# Shaping a nanobody against a bacterial transposase

The target is a bacterial IS204/IS1001/IS1096/IS1165 transposase DDE domain-containing protein, possibly just one domain of it: MNASYASLIKECFPHAKLVVDRFHIVKHLIRSFEDIRLRVMKSFDRNDPIQAKHYRQVKALSRLLITRQDMLVYDKWTKWRNFGWAYLTESEVVERLLSTSDELRIAYAYY

The starting binder is a nanobody (VHH): DVQLVESGGGLVQPGGSLRLSCAASESIIFLYTLAWYRQGPGEQRELVAVIRTRGGTNYADSVKGRFTISRDNAKNMVYLLMSNLRPEDTAVYYCNRNSFEPWGQGTQVTVSS

In silico complex, binder last:
């Protein structure tokens, strides 16, 4: 685990007492994944063009982020306006959303 | 920025077996959905198998029952066990996180008598 991920885990879950269980405690401390998604979305600097785009993507595609991983479409490519009309599956879109924030990626892995 | 390095390809007879390996550059693959893709001669890259963070898997219809994707988070590895190989399985195989650039160099699998 690189240093940035380890630091992020400590910042997000400073009161975790069961960290030994390979982030099992994360599930107990996350009230809902949606609360984390909203915090991450609001943390983007909307004056920065790149971060403003991330804000819009995470906002517009929130339903995809809360879809169970095993229910995501992984083998049908469609166009996505929020990604320049690129052909992507739902699973590939979620990967791009998670790539905007280490906090979001960590939370999603335990959701 | 996780880097993924594919290995284990080679020349194999029809009906044979081969195990591909994917080594991650960092001990964080447990955070990622990972997948194997392949690109045959003159063809577009296609999804072969996917394994999600919580262990669920899916396979392309063309490989169901013959290929098995697995992961070992402790070793930071993803595997593709290929059985009952056929000439149409000949391709360069890539390990990737949901078609996210950059792609690795891949590992060549050739199924030929």

Numbering runs sequentially along each chain and follows no antibody scheme. Residues belong to the binder unless marked as the target's. Every structure and binding effect here comes from computation, not measurement.

The site is mostly helical and rich in charge. In CDR1, L31 and Y32 rest against target R105. In CDR2, R52 and T53 meet target Q69, while V50 and N58 join framework L47 around target Y74. CDR3, from R97 to F100, lies along the target helix bearing S91, E92, E95, R96 and S99.

Each candidate is made from the best design so far, called the template, and compared with it.

## The three CDR loops

What happens when Y32H in CDR1 is combined with T53L in CDR2?

Result: The candidate is a poorer predicted binder. H32 still lies against target R105, though with a smaller ring. L53 trades threonine's side-chain hydrogen bond to target Q69 for a backbone one, and rests against target Q69 and A109. Either substitution could be responsible, and neither is kept.

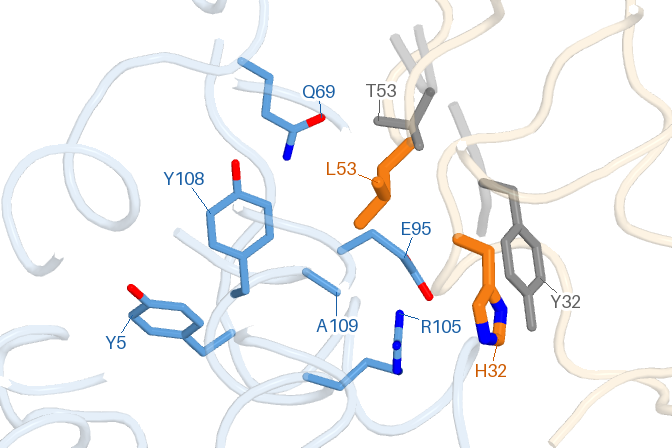
Y32H and T53L near target Q69, R105 and A109, with old side chains in gray, new ones in orange and target residues in blue. Dashes in these pictures mark polar contacts in a single prediction; the discussion ignores those that don't recur across predictions.

How does S99N in CDR3 fare?

Result: It is expected to be a stronger binder and becomes the template. Like serine, asparagine touches and hydrogen-bonds to target E92, while its backbone bonds to target R96. The longer amide may fit better, but the unchanged contacts do not explain the gain.

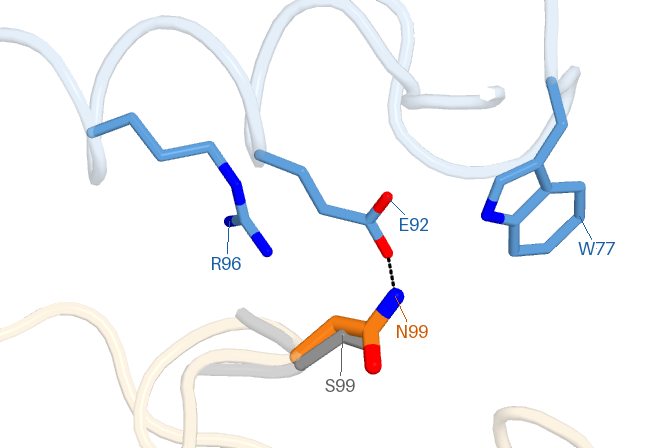
S99N with target W77, E92 and R96.

What does T53S do in CDR2?

Result: Predicted binding is about the same, so T53 stays. Serine preserves the hydrogen bond to target Q69 and adds one through its backbone, and R54 now leans on that residue too. Threonine's extra methyl group seems to matter little.

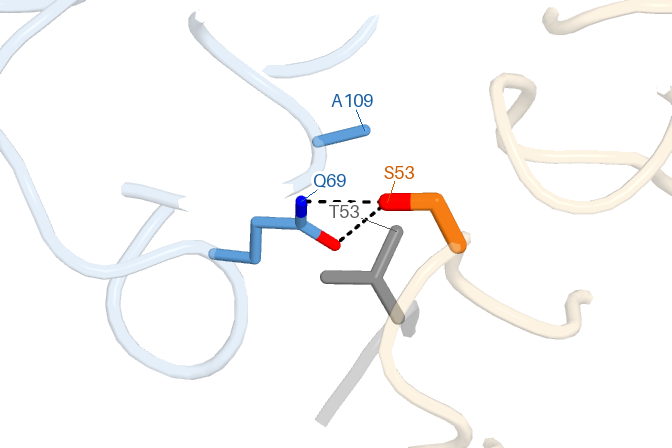
T53S beside target Q69 and A109.

What follows from pairing R97E with N99R in CDR3?

Result: By the model, this candidate is far less likely to bind. In the template, R97 forms a salt bridge with target E95, and N99 hydrogen-bonds to target E92. The candidate cannot be placed reliably, so its contacts are unknown. A glutamate facing target E95 could be repelled, although the pair does not isolate that effect.

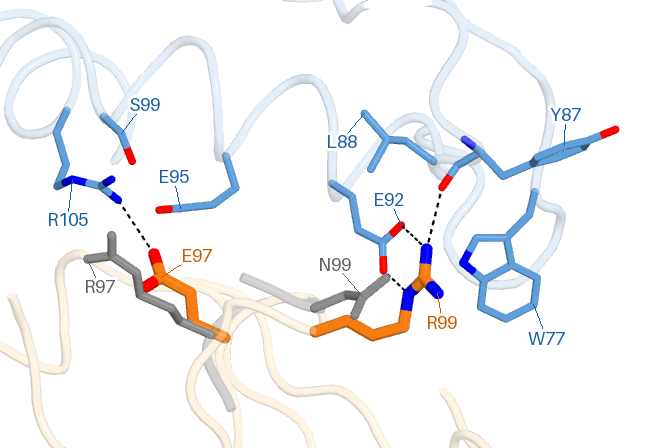
R97E and N99R with target E92, E95 and R105.

How do F30R in CDR1 and N99G in CDR3 perform together?

Result: A weaker binder is expected. F30 only grazes target Y110, and R30 finds no lasting partner. Glycine keeps the backbone bond to target R96 but has no side chain to offer target E92, while R52 gains contact with target Y74. Losing the bond to target E92 is a plausible cause, though F30R may contribute.

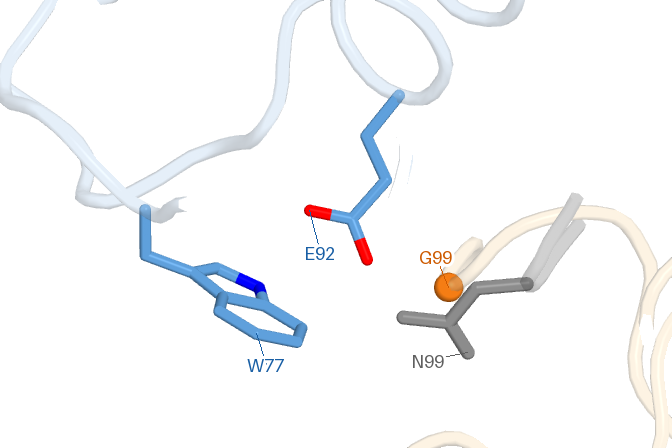
N99G near target W77 and E92.

## CDR2 and target Q69, D70 and Y74

What is the effect of reversing a charge with R52E?

Result: The model makes the candidate less likely to bind. R52 lies against target Q69 and D70 and hydrogen-bonds to the backbone of the former. Glutamate retains only the packing against target Q69, and the binder shifts. An acid that cannot donate this bond probably sits poorly near the acidic target D70.

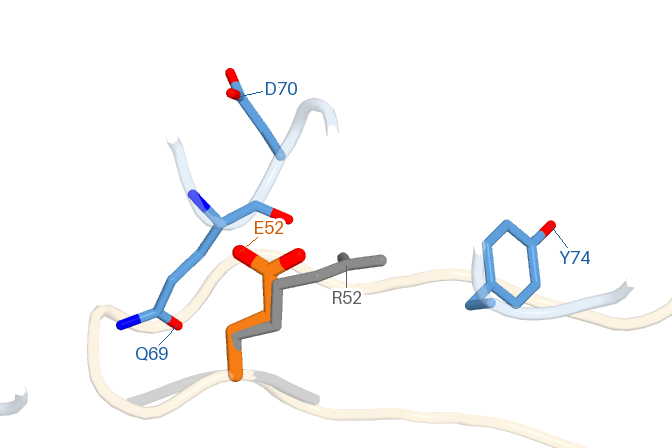
R52E with target Q69, D70 and Y74.

What if N58I replaces an amide with a hydrocarbon?

Result: This gives a poorer predicted binder. Position 58 still touches target Y74, but that ring loses L47 and picks up R52. The branched isoleucine may disturb the packing around the tyrosine, even though a hydrophobic side chain looks a natural partner for it.

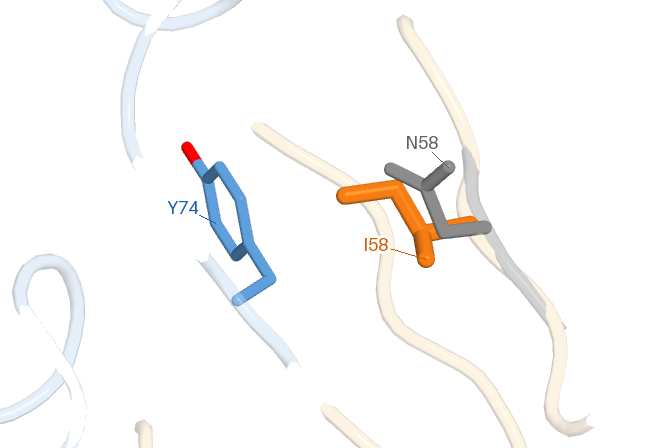
N58I beside target Y74.

## Around target R96 and R105

How does N99D in CDR3 compare with the template?

Result: It is expected to be a much weaker binder. Aspartate keeps the backbone bond to target R96 and gains a salt bridge with it, but the hydrogen bond to target E92 gives way to two negative charges close together. Elsewhere, R54 loses its bond to the backbone of target Y111, and R52 replaces L47 against target Y74. Since aspartate and asparagine are nearly the same shape, repulsion probably outweighs the new salt bridge.

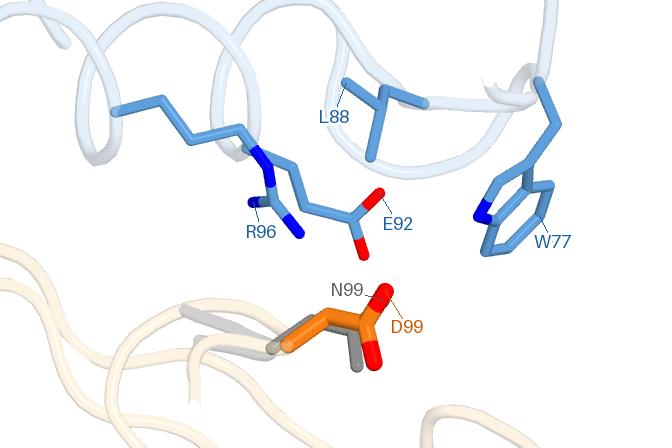
N99D among target W77, L88, E92 and R96.

What does Y32D do in CDR1?

Result: Binding becomes far less likely, by the model. Y32 lies against target R105, whereas the aspartate variant has no dependable placement. An acid might seem a good match for arginine, but the outcome suggests that the broad aromatic ring matters more than an opposite charge.

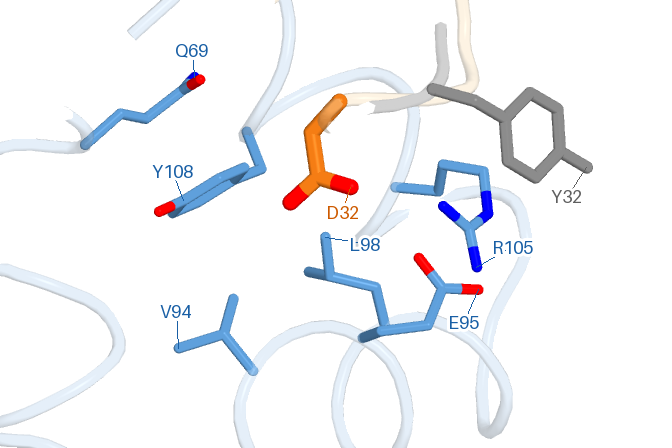
Y32D laid onto the template's pose, near target E95, L98, R105 and Y108.

What comes of T53L in CDR2 together with F100P in CDR3?

Result: The pair makes a poorer predicted binder. L53 touches target Q69 and Y108 without threonine's hydrogen bond. F100 covers target E95, R96 and S99, while proline only brushes target E92 and R96. The binder shifts, and target Y74 exchanges L47 for R52. The lost ring and the lost hydrogen bond could both play a part.

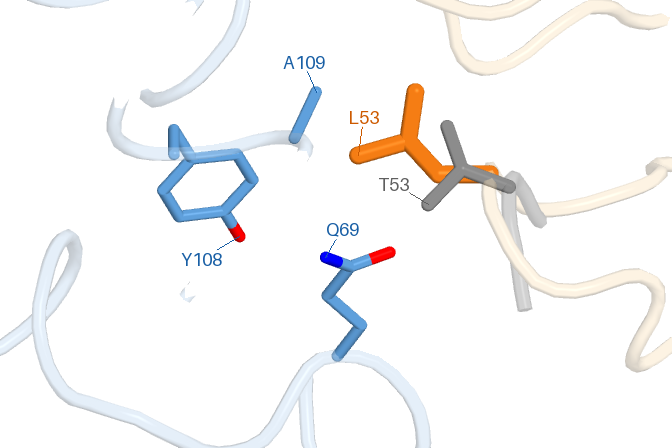
T53L with target Q69, Y108 and A109.

## Positions 31 and 52 in CDR1 and CDR2

How does the combination of L31D and R52N fare?

Result: It is a comparable predicted binder and is not adopted. D31 gives up leucine's contact with target I106, stays against target R105 and forms a salt bridge with target R22, which I28 now touches too. N52 loses the bond to the backbone of target Q69 but still touches that residue and hydrogen-bonds to target D70. The new polar contacts may offset those lost.

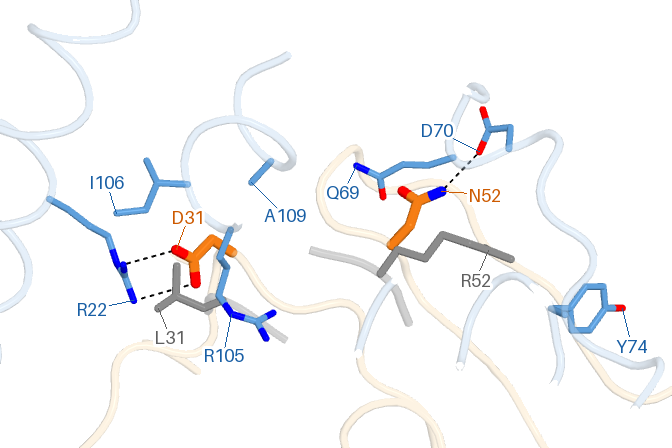
L31D and R52N with target R22, Q69, D70 and R105.

What about isoleucine at both positions, L31I and R52I?

Result: A much weaker binder is expected. Where leucine sits against target R105 and I106, I31 only skims target E95 and R105. I52 touches target Q69 and Y74 but lacks arginine's hydrogen bond and its contact with target D70. The binder moves, bringing L47 against target W77. Altered shape at 31, lost polarity at 52, or both may be the cause.

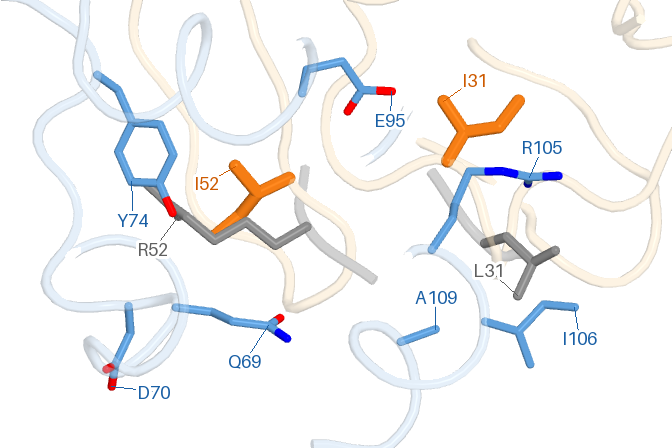
L31I and R52I with target Q69, Y74, R105 and I106.

What happens when R52G removes the side chain?

Result: The candidate is a far poorer predicted binder. Glycine hardly reaches target Q69, and both the hydrogen bond and the contact with target D70 disappear. L47 moves from target Y74 to target W77, and R54 settles against target Y111. Position 52 appears to need a side chain that fills this space.

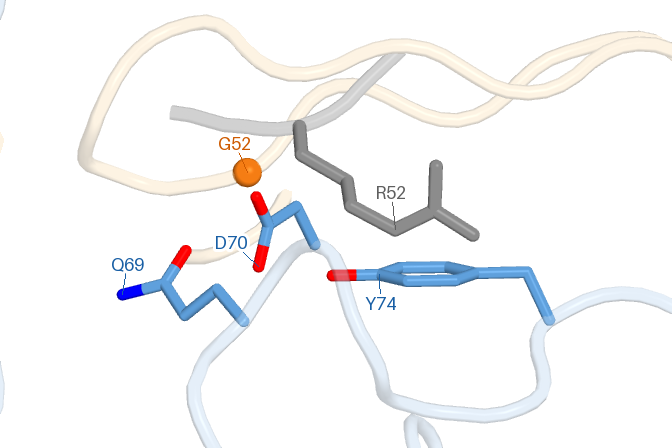
R52G near target Q69, D70 and Y74.

## CDR3 and the other binding loops

How do two arginines, Y32R in CDR1 and N99R in CDR3, affect the design?

Result: By the model, it is much less likely to bind. The template has Y32 against target R105 and N99 bonded to target E92, but no trustworthy arrangement emerges for the candidate. Replacing the ring with a positive charge near target R105 may be unfavorable, though the two substitutions are not separated here.

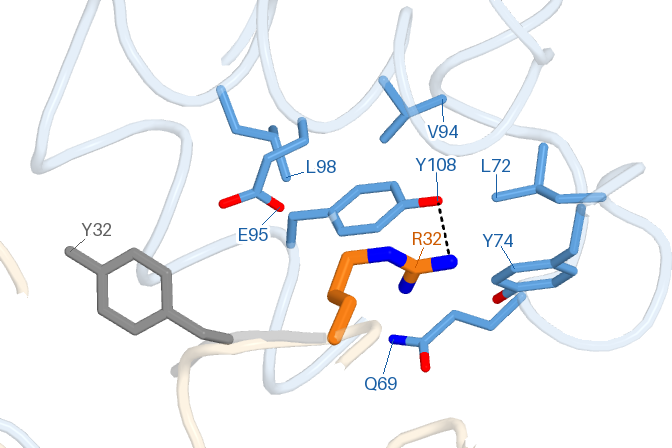
Y32R with target Q69, E95, L98 and Y108.

What does N98H do in CDR3?

Result: It is expected to be a weaker binder. N98 hydrogen-bonds to both the side chain and backbone of target S91 and nestles against target S91, E92 and E95. Histidine touches only the first two and makes neither bond. Its ring probably cannot reproduce the geometry of the compact amide.

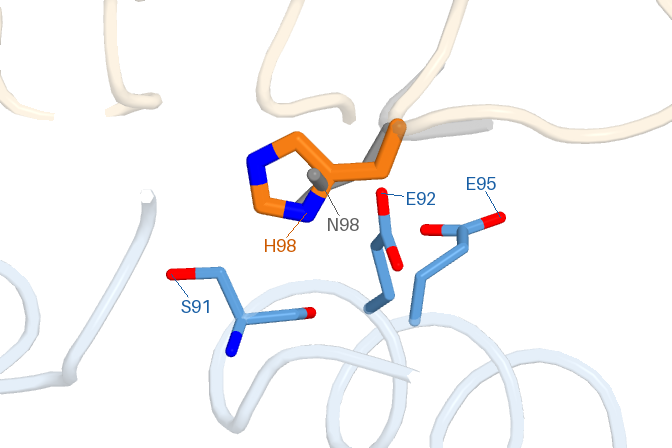
N98H beside target S91, E92 and E95.

What follows from T53E in CDR2 with N99K in CDR3?

Result: This is a far poorer predicted binder. The substitutions replace the side chains that hydrogen-bond to target Q69 and E92, and the modelled complex is too uncertain to show what takes their place. Glutamate may be too large or too charged for position 53, but lysine could also be at fault.

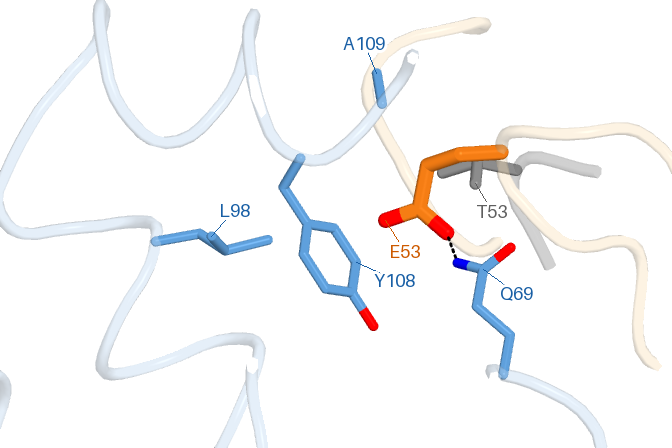
T53E with target Q69, L98, Y108 and A109.

How does I28N in CDR1 perform alongside N99R in CDR3?

Result: The candidate is more likely to bind, by the model, and both substitutions enter the template. I28 has only a glancing contact with target N2, and N28 has no stable one. R99 turns the hydrogen bond with target E92 into a salt bridge, keeps the backbone bond to target R96 and adds a hydrogen bond to the backbone of target Y87.

These contacts suggest a benefit from arginine, although I28N may contribute. They also suggest that the earlier N99R candidates suffer from their partner substitutions, R97E and Y32R.

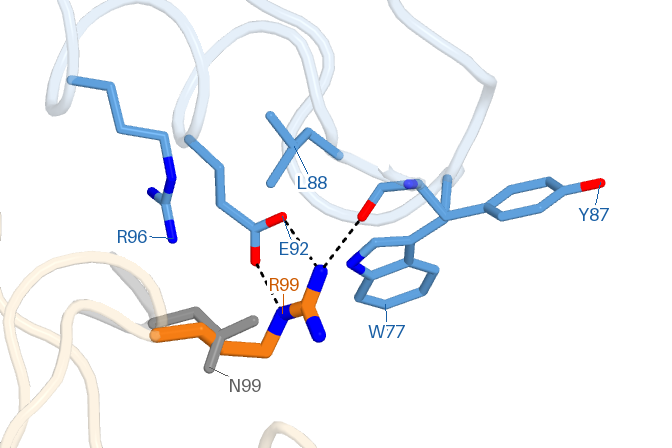
N99R among target W77, Y87, E92 and R96.

What happens with R54N in CDR2 and F100R in CDR3?

Result: The candidate is about as likely to bind, by the model, and the template stays. R54 hydrogen-bonds to the backbone of target Y110 and Y111, whereas N54 merely brushes target Q69 and D70. R100 still lies against target E95 and R96, adding a salt bridge to the former and a hydrogen bond to target S99, but its charge is close to target R96 and R105. V50 also leaves target Y74, and N98 loses its bond to the backbone of target S91. Gains and losses may cancel.

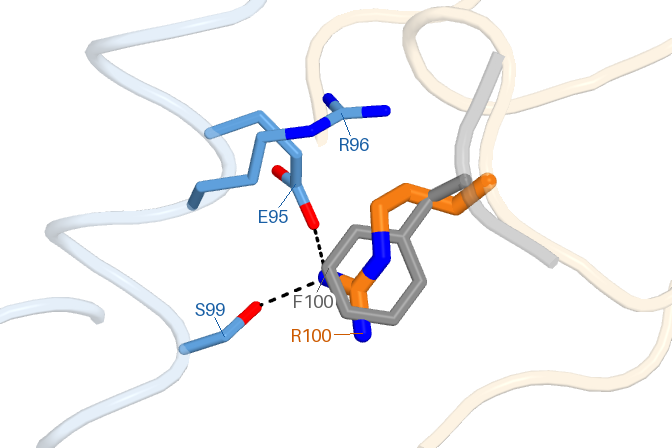
F100R with target E95, R96 and S99.

What is the effect of N58V in CDR2?

Result: A weaker binder is expected. Valine keeps the contact with target Y74, but R52 again replaces L47 against that ring, and T53 loses its backbone bond to target Q69. The resemblance to N58I suggests that branched hydrophobic side chains suit this position less well than asparagine.

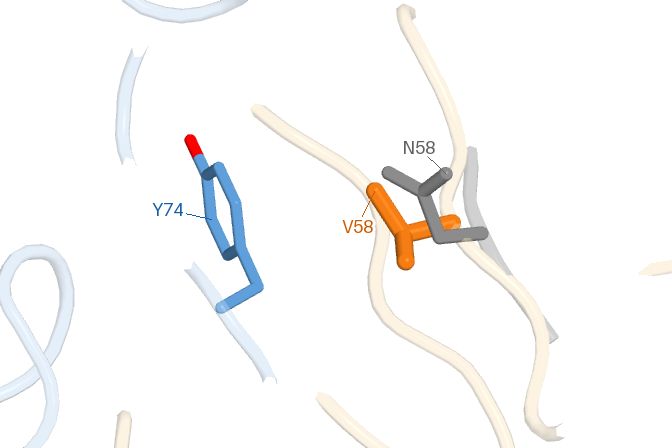
N58V beside target Y74.

## The whole interface

The best design carries I28N and S99R, the latter reached by way of S99N, and is a better predicted binder than the starting nanobody. Its interface is modelled with confidence.

Its sequence is: DVQLVESGGGLVQPGGSLRLSCAASESNIFLYTLAWYRQGPGEQRELVAVIRTRGGTNYADSVKGRFTISRDNAKNMVYLLMSNLRPEDTAVYYCNRNRFEPWGQGTQVTVSS

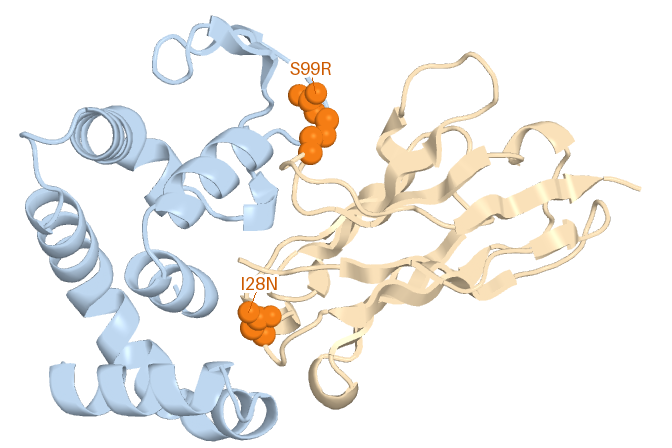
The whole final complex, with the target in pale blue, the binder in pale orange and the I28N and S99R side chains as orange spheres.

## What this target wants from a binder

The predictions favor a CDR3 that complements target E92 and E95. That means R97 for the salt bridge to target E95, the compact amide of N98 for target S91, and a hydrogen-bond donor at 99 for target E92. Asparagine serves at 99, and arginine, in the company of I28N, does best. Position 100 appears to want a large side chain lying along the helix, such as phenylalanine.

In CDR1, they favor aromatic Y32 and L31 against target R105. In CDR2, they favor a hydrogen-bond donor such as arginine at 52 for target Q69 and D70, a small hydroxyl side chain at 53, and asparagine at 58, with L47 and V50 completing the packing around target Y74. The pairs L31D with R52N and R54N with F100R are tolerated without gain.

Single substitutions argue against aspartate at 32 or 99, glycine or glutamate at 52, isoleucine or valine at 58, and histidine at 98. The case against glutamate at 53 or 97, leucine at 53, arginine at 32 and proline at 100 is less certain, because it rests on paired substitutions. With acids and bases so close together on this target, the predictions favor weighing each new charge against all of its neighbors.